The binder, a nanobody, covers a largely helical surface on a HigA family addiction module antitoxin from Aminobacterium sp. MB27-C1. Aromatic and aliphatic side chains fill the middle of this surface, with an acidic helix face on one side and a stretch of strand on another.

Target sequence: MSNRKEKNMCKIEYDNILAFHPGFYLKELIEDMEITQDEFAKRLDISSKHLSEILSGKASVHEDVAMKLATVLGTSAGLWLNLQAKYNEKCEVIRSDRAELTSPQI

Starting nanobody: QVQLQESGGGLVQAGGSLRLSCAASGSISRILAMTWYRQAPGKQREWVATMFGRGSLYYASSVEGRFTLSRDNAKNTVYLQMNSLKPEDTAVYYCNLFTLLEEYWGQGTQVTVSS

This is the structural model for those sequences.
């Protein structure tokens, strides 16, 4: 069994650890709304490039975007921040190089 | 506000099948994902399978090909069909619902697979 490369989201399948970036959930929602990503970015008042980076997992959802998502989608801002935090935590567990920080994982 | 009830667990011999149900009740906002997790005694909870609101399905490699998610929107119920069960599938299975407002957990249903 050779190496296997997944998409640009955090490496997923480590001993049944699965991590979805908030952007994955947003892709599902945008598709369901039947609008373009450019139109969603306009509603959010962020650049199309910034949205594209979020949707591909290259950019994090921080408080400013989380509040804009909450307004546009009718969610809490905390939903998006919690999804991002869970993703970051799972990515940290998966990354082998966190052990190089001379000691314990905190 | 929202309550999840798992059912369908029980004792089954290896090679057998069970169908778990997760029924949601209450004021349910738009669903982002429904997920099954499982936890064996003394082990960490592990991911089993996820269905997104539009119907996209993902399975842990340990269950892929043996377990199938489906749903009945009229009953607000998600099913986990578990075939070719193995002793290592023994665990408490938990249903998780992730909505636009909140995350919800059921109380769990025991699945025991004897050899």
């Amino acid at each position: 069994m050779s190496n296997r490369k997944e998409k640009n989201m955090c490496k997923i399948e480590y001993d049944n650890i699965l991590a979805f970036h908030p952007g994955f959930y947003l892709k599902e929602l945008i598709e369901d709304m039947e609008i373009t990503q450019d139109e969603f970015a306009k509603r959010l008042d962020i650049s199309s490039k910034h949205l594209s980076e979020i949707l591909s997992g290259k950019a994090s959802v921080h408080e400013d975007v989380a509040m804009k998502l909450a307004t546009v989608l009718g969610t809490s801002a905390g939903l998006w921040l919690n999804l991002q935090a869970k993703y970051n935590e799972k990515c940290e567990v998966i990354r082998s190089d966190r052990a190089e920080l001379t000691s314990p994982q905190i | 506000q929202v309550q999840l009830q798992e059912s369908g667990g029980g004792l089954v011999q290896a090679g057998g099948s069970l169908r778990l149900s997760c029924a949601a009740s209450g004021s349910i906002s738009r669903i982002l994902a429904m997920t099954w997790y499982r936890q064996a005694p003394g082990k960490q909870r592990e991911w089993v399978a996820t269905m997104f609101g539009r119907g996209s399905l993902y399975y842990a490699s340990s269950v892929e090909g043996r377990f199938t998610l489906s749903r009945d929107n009229a009953k607000n119920t998600v099913y986990l069909q578990m075939n070719s069960l193995k002793p290592e599938d023994t665990a408490v299975y938990y249903c998780n619902l992730f909505t636009l407002l909140e995350e919800y957990w059921g109380q769990g249903t025991q699945v025991t697979v004897s050899s």

Every structure described here, and every gain, loss or neutral effect, is a computational estimate rather than a measurement. Residues are numbered sequentially along each chain, not by an antibody scheme. Each candidate is an edited copy of the parent, the best nanobody so far.

## Candidate 1: Y58R

Predicted affinity with Y58R is compromised. In CDR2, Y58 rests against target F20 and F24, whereas the arginine cannot be placed reliably. A flexible, charged chain probably suits these phenylalanines less than a ring does. The parent stays.

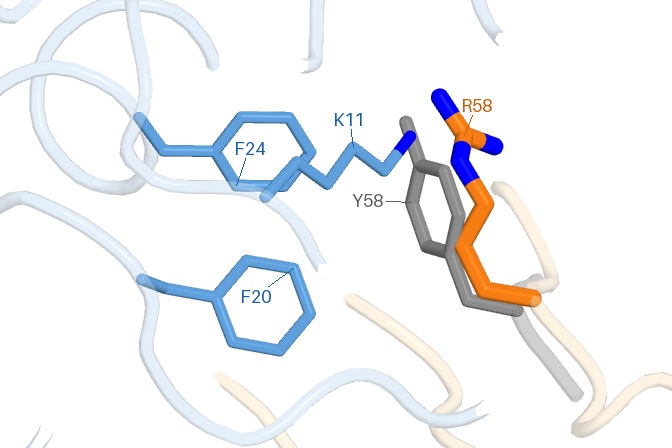
Y58R beside target K11, F20 and F24, with the old side chain gray, the new one orange and target residues blue. These views use one predicted model apiece and draw its polar contacts as dashes; the text goes by what most predictions agree on, which may be fewer bonds.

## Candidate 2: F98L

With F98L in place, modelled binding rises. This CDR3 position meets target Y25, L79 and L83 both before and after, so the contacts alone do not explain the gain. The smaller leucine may fit more comfortably while staying hydrophobic. F98L is carried forward.

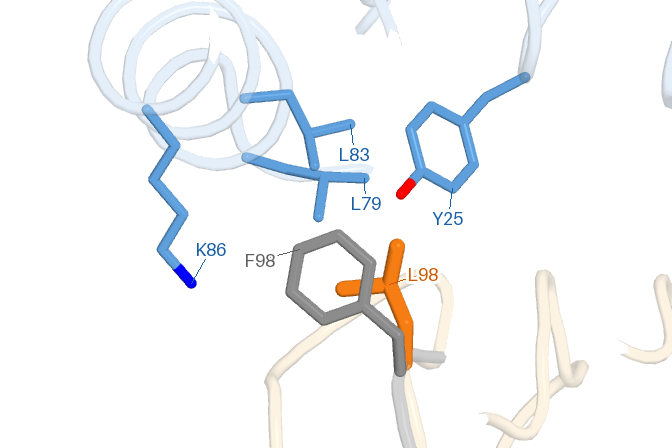
F98L with target Y25, L79, L83 and K86.

## Candidate 3: F52M

The computed interaction benefits from F52M, which joins the parent. Methionine keeps this CDR2 position against target F20, F24, Y25 and E28, perhaps following their contours better than a rigid ring.

Nearby, binder R54 moves its salt bridge from target E28 to D32 and gains a backbone hydrogen bond to E28. Binder A60 reaches target N16, while binder S56 loses its hydrogen bond to target E28 and binder L98 leaves target L79.

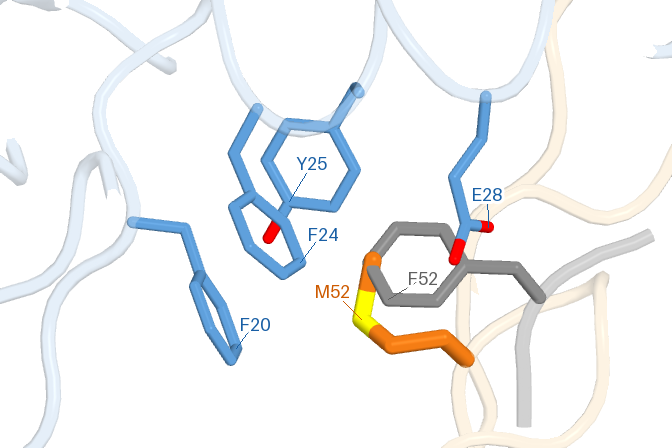
F52M with target F20, F24, Y25 and E28.

## Candidate 4: T50V+Y58F

Once T50V+Y58F is made, the predicted interaction is strengthened. In CDR2, T50 only grazes target L18 and F20, whereas valine settles against F20. Binder F58 keeps the tyrosine's contacts with target K11, F20 and F24. Each edit removes a hydroxyl beside a nonpolar patch, which may make burial easier, but neither can be credited alone.

Binder G53 gains a backbone hydrogen bond to target E28 as binder M52 leaves that residue, and binder A60 and S62 let go of target N16. Both edits are carried forward.

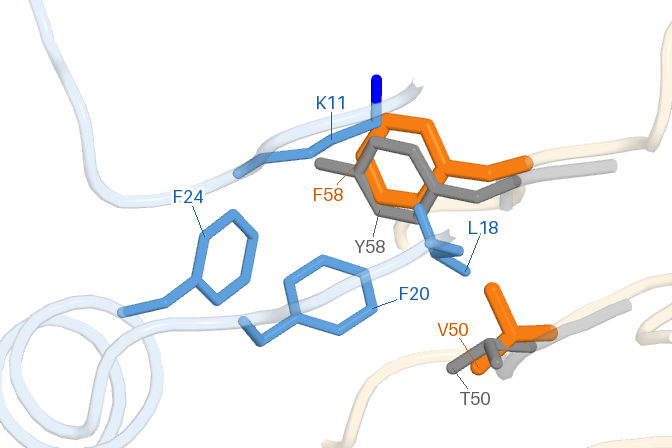
T50V+Y58F with target K11, L18, F20 and F24.

## Candidate 5: L100Y

Modelled here is L100Y, and it appears to impair binding severely. In CDR3, L100 lies against target T75 and W80. Tyrosine keeps T75 and adds a hydrogen bond between its backbone and that of target S76, but loses W80. The pose shifts, rearranging contacts in CDR1 and CDR2, which suggests the ring is too bulky here. The parent keeps leucine.

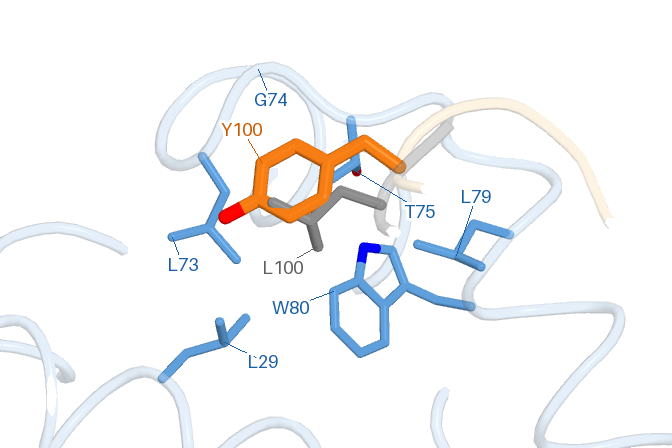
L100Y with target L29, T75, L79 and W80.

## Candidate 6: I31V

Predicted binding with I31V holds. Neither side chain at this CDR1 position touches the target consistently, so losing a carbon plausibly matters little. The edit is not kept.

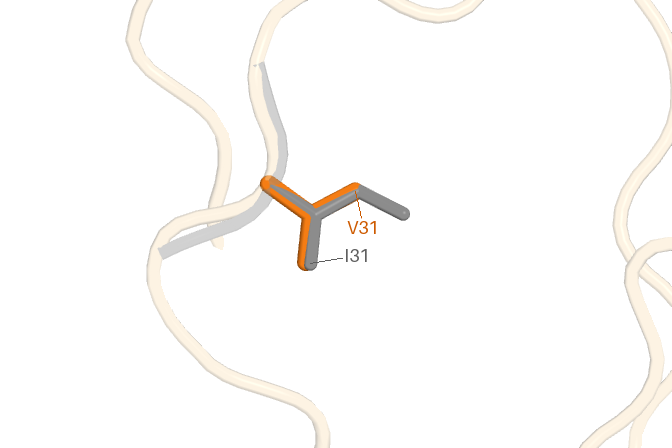
I31V, with no target residue near enough to draw.

## Candidate 7: R54K+L100R

Expected affinity for R54K+L100R is badly compromised. In the parent, R54 forms salt bridges with target E31 and D32, and L100 sits against target T75 and W80. Neither replacement can be placed with confidence. Lysine preserves a charge while arginine brings one to a largely nonpolar site, but their effects cannot be separated. Both are dropped.

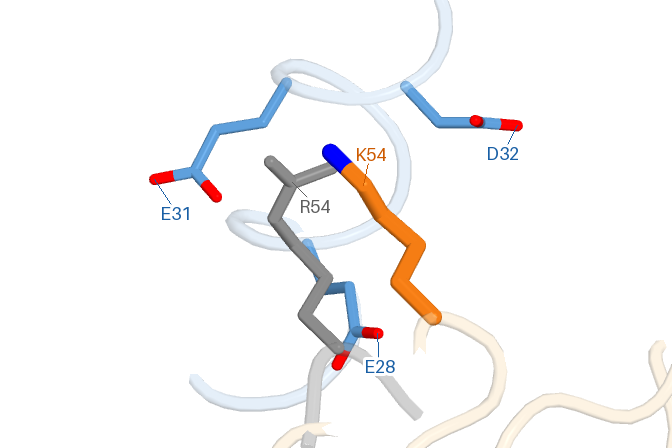
R54K with target E28, E31 and D32.

## Candidate 8: L98E+L100I

With L98E+L100I in place, computed binding falls steeply. Glutamate trades contact with target Y25 and L83 for a salt bridge to target K86, and isoleucine meets target L29 instead of T75 and W80. The new charge pair apparently cannot repay the disturbed packing. The parent stands.

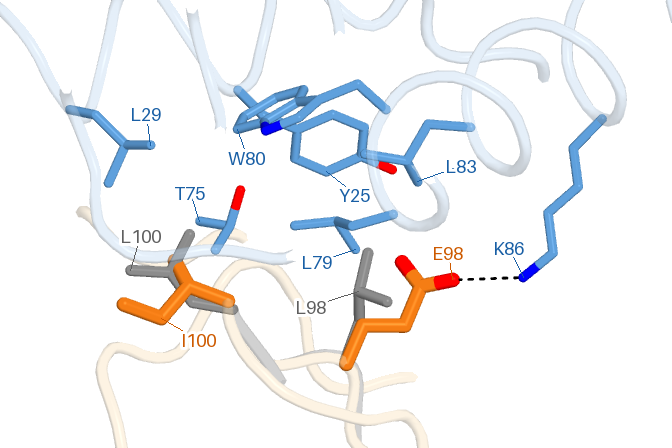
L98E+L100I with target Y25, L29, T75, W80, L83 and K86.

## Candidate 9: L32I

The modelled interaction suffers greatly with L32I. In CDR1, leucine spans target Y25 and L29, but isoleucine reaches only Y25. Binder R30 also loses target L29, which binder L100 picks up, and CDR2 contacts with target F20 and E28 loosen. Branching closer to the backbone may unsettle the surrounding fit even at equal size. Leucine stays.

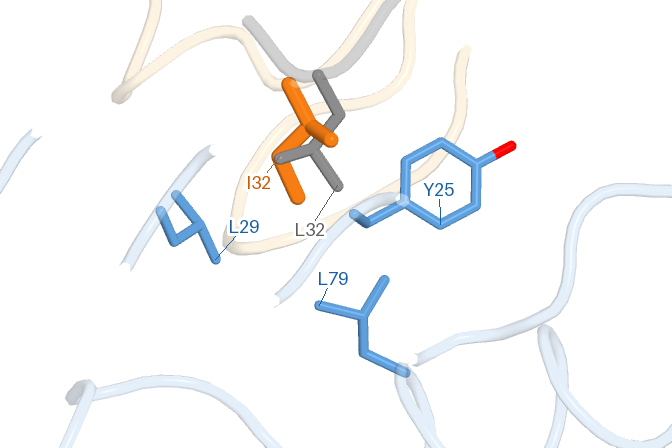
L32I with target Y25, L29 and L79.

## Candidate 10: L57T+E102G

Once L57T+E102G is made, the predicted interaction remains about as in the parent. Neither position, in CDR2 and CDR3 respectively, makes lasting contact with the target before or after, which probably explains the tolerance. Neither edit is kept.

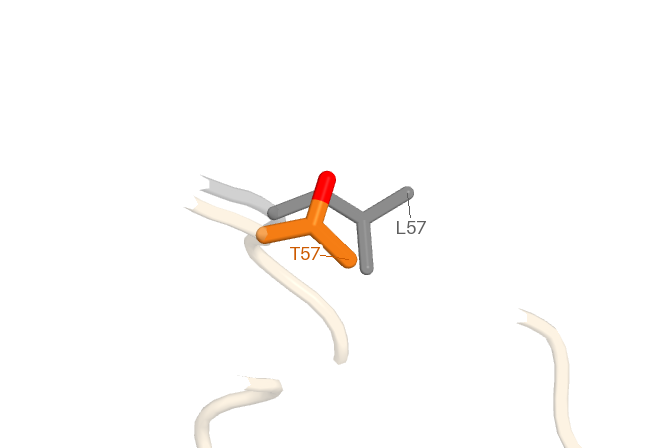
L57T, with no target residue close enough to show.

## Candidate 11: V50T+S56T

In the model, V50T+S56T appears to impair binding. Binder T50 meets target L18 in place of F20, while binder position 56 only brushes target E28 either way. The framework gains contact with target N16, but binder G53 loses its hydrogen bond to target E28 and binder R54 packs less closely against target E31. Restoring a hydroxyl at position 50 may be costly, though S56T could contribute. Both are dropped.

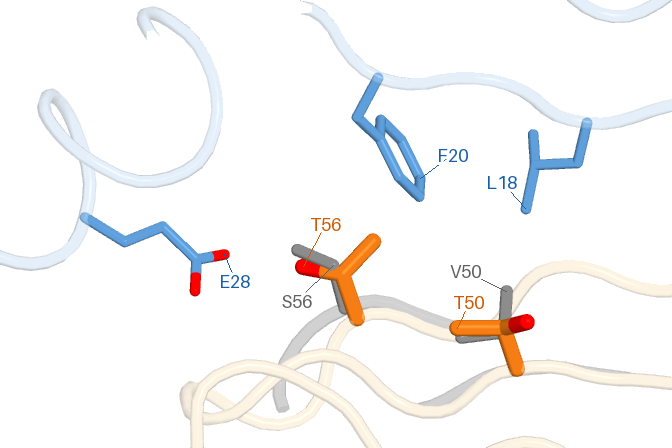
V50T+S56T with target L18, F20 and E28.

## Candidate 12: R54L+L98V

Computed binding with R54L+L98V worsens sharply. Binder L54 still lies along target E28, E31 and D32 and keeps the backbone hydrogen bond, but cannot form salt bridges. The shorter valine loses its hold on target Y25 and L83. Either loss could matter, and the parent is unchanged.

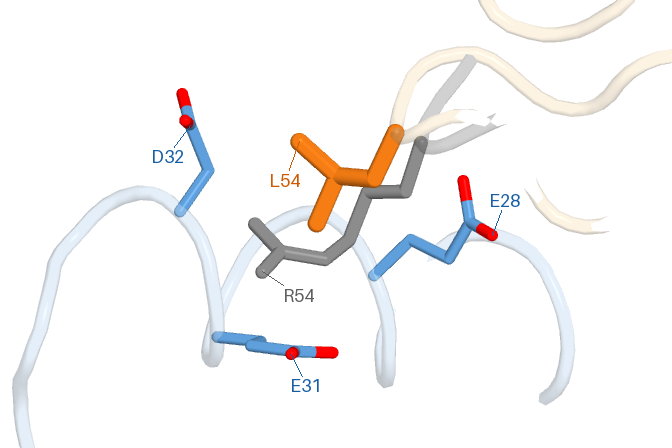
R54L with target E28, E31 and D32.

## Candidate 13: L98K

Predicted affinity for L98K is heavily compromised. Where leucine nestles against target Y25 and L83, lysine hardly reaches them. This single edit suggests that the site needs nonpolar packing and takes poorly to a positive charge. Leucine stays.

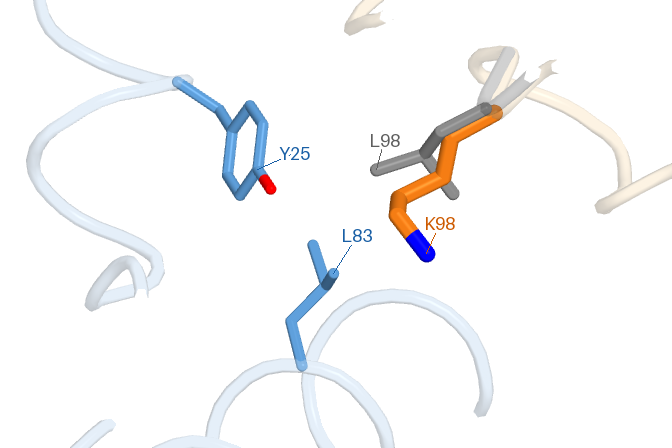
L98K with target Y25 and L83.

## Candidate 14: M52L

With M52L in place, modelled binding falls. Leucine keeps target F20 and F24 but exchanges Y25 for E28, and binder W47 gains target N16. Since methionine also outdoes phenylalanine, its flexible, unbranched chain may be what suits these rings. The parent keeps it.

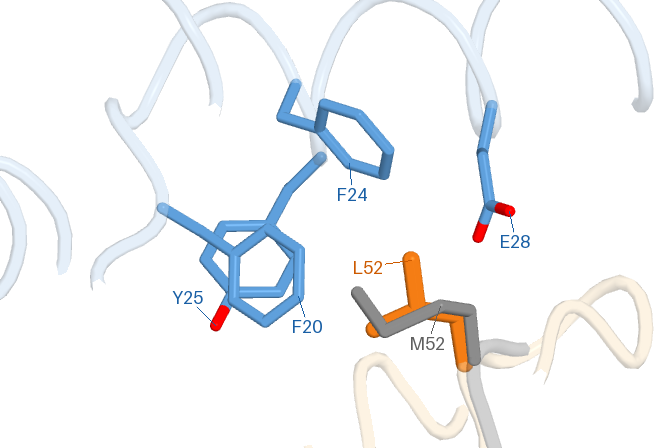
M52L with target F20, F24, Y25 and E28.

## Candidate 15: R54N

The predicted interaction suffers with R54N. Short, neutral asparagine still touches target E28 but gives up the salt bridges to E31 and D32. The backbone hydrogen bonds from binder positions 53 and 54 to target E28 also disappear. Reach and charge both seem useful, and arginine stays.

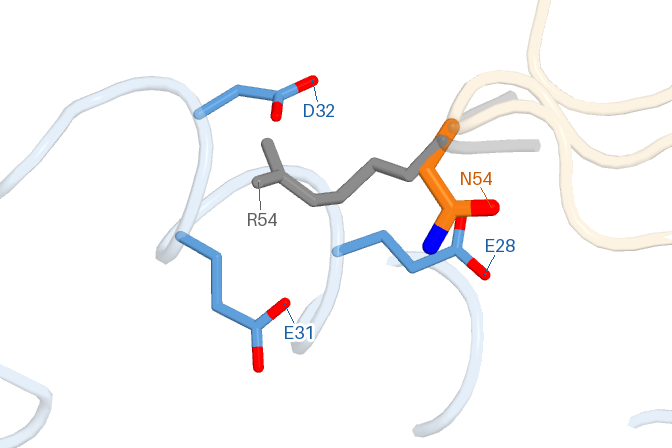
R54N with target E28, E31 and D32.

## Candidate 16: M52F+L100V

Once M52F+L100V is made, the computed interaction is severely undermined. The nanobody binds in a different pose: F52 keeps target Y25 but swaps F20 and F24 for L29 and W80. Valine abandons target T75 and W80 and merely skims D32 and M33. Phenylalanine is compatible with the starting pose, so the shorter valine or the combination may drive the move. Neither edit is kept.

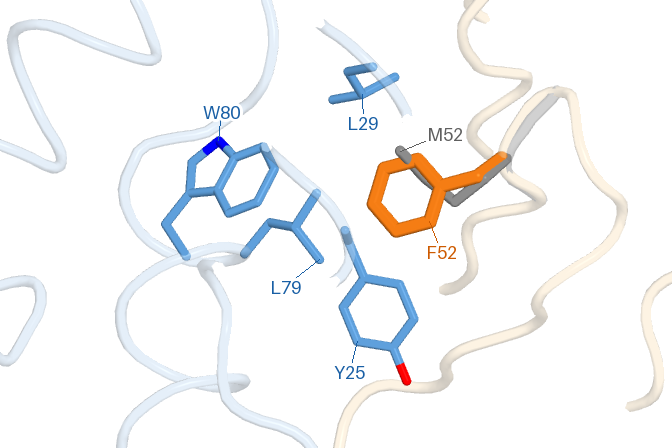
M52F with target Y25, L29, L79 and W80, the old binder laid onto the new pose.

## Candidate 17: R30M

The edit modelled here, R30M, appears to impair binding. Methionine preserves this CDR1 position's contact with target L29 but loses the salt bridge to target D32, which points to the charge as the useful feature. The parent stands.

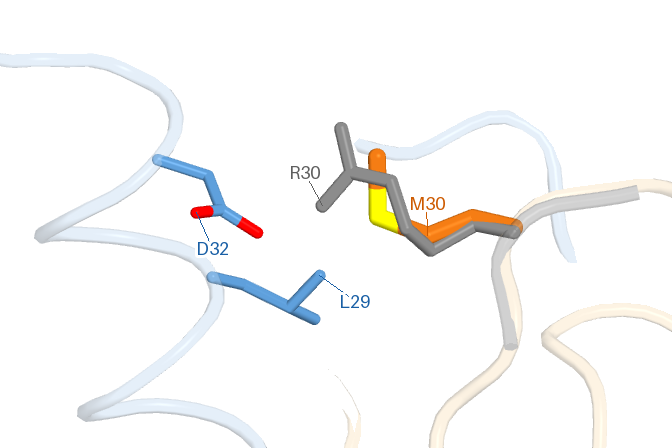
R30M with target L29 and D32.

## Candidate 18: R54W

Predicted binding with R54W worsens greatly. Tryptophan lies against target F24, Y25 and E28, leaving E31 and D32 without its salt bridges. Binder G53 loses its hydrogen bond to target E28, and binder L100 loses target W80. Bulk added to the loss of charge may explain why this fares worse than asparagine. The edit is dropped.

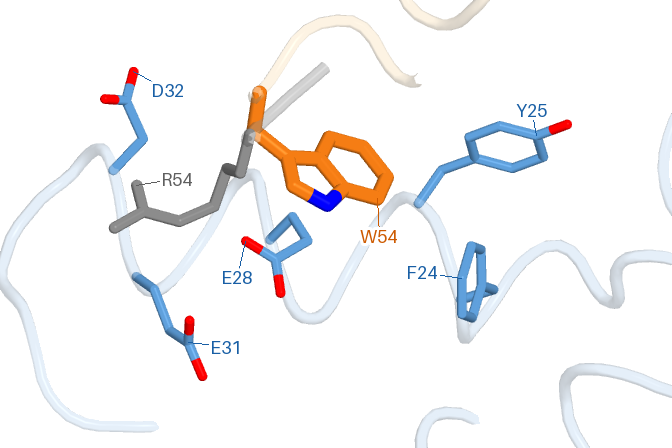
R54W with target F24, Y25, E28, E31 and D32.

## What the target wants

The best design is candidate 4, carrying T50V+F52M+Y58F+F98L. It is predicted to bind far better than the starting nanobody, and its interface is modelled with confidence.

Final nanobody: QVQLQESGGGLVQAGGSLRLSCAASGSISRILAMTWYRQAPGKQREWVAVMMGRGSLFYASSVEGRFTLSRDNAKNTVYLQMNSLKPEDTAVYYCNLLTLLEEYWGQGTQVTVSS

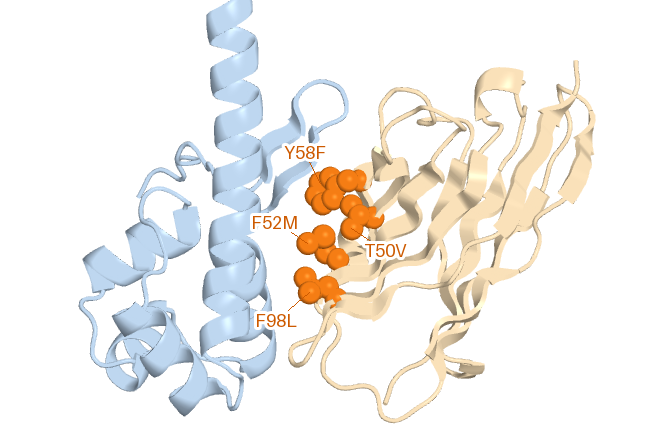
The final complex, with the target pale blue, the binder pale orange and the side chains that differ from the start as orange spheres.

The predictions favor closely fitted nonpolar side chains across the middle of the site. Binder V50, M52 and F58 gather around target F20, with methionine the preferred residue at 52 and a ring preferred to arginine at 58. Leucines cover the neighboring patches: binder L32 on target Y25 and L29, binder L98 on target Y25 and L83, and binder L100 on target T75 and W80.

At the acidic edge they favor long, positive side chains, with binder R30 pairing with target D32 and binder R54 with target E31 and D32. Binder W47 on target E13 and L18, the binder G53 backbone on target E28, and binder E103 on target K86 complete the interface, though no edit tests them.

The predictions argue against removing those arginines, putting charge into the nonpolar patches, or assuming that one hydrophobic shape can stand in for another. The edits tried away from the contact surface, at binder positions 31, 57 and 102, offer no expected gain.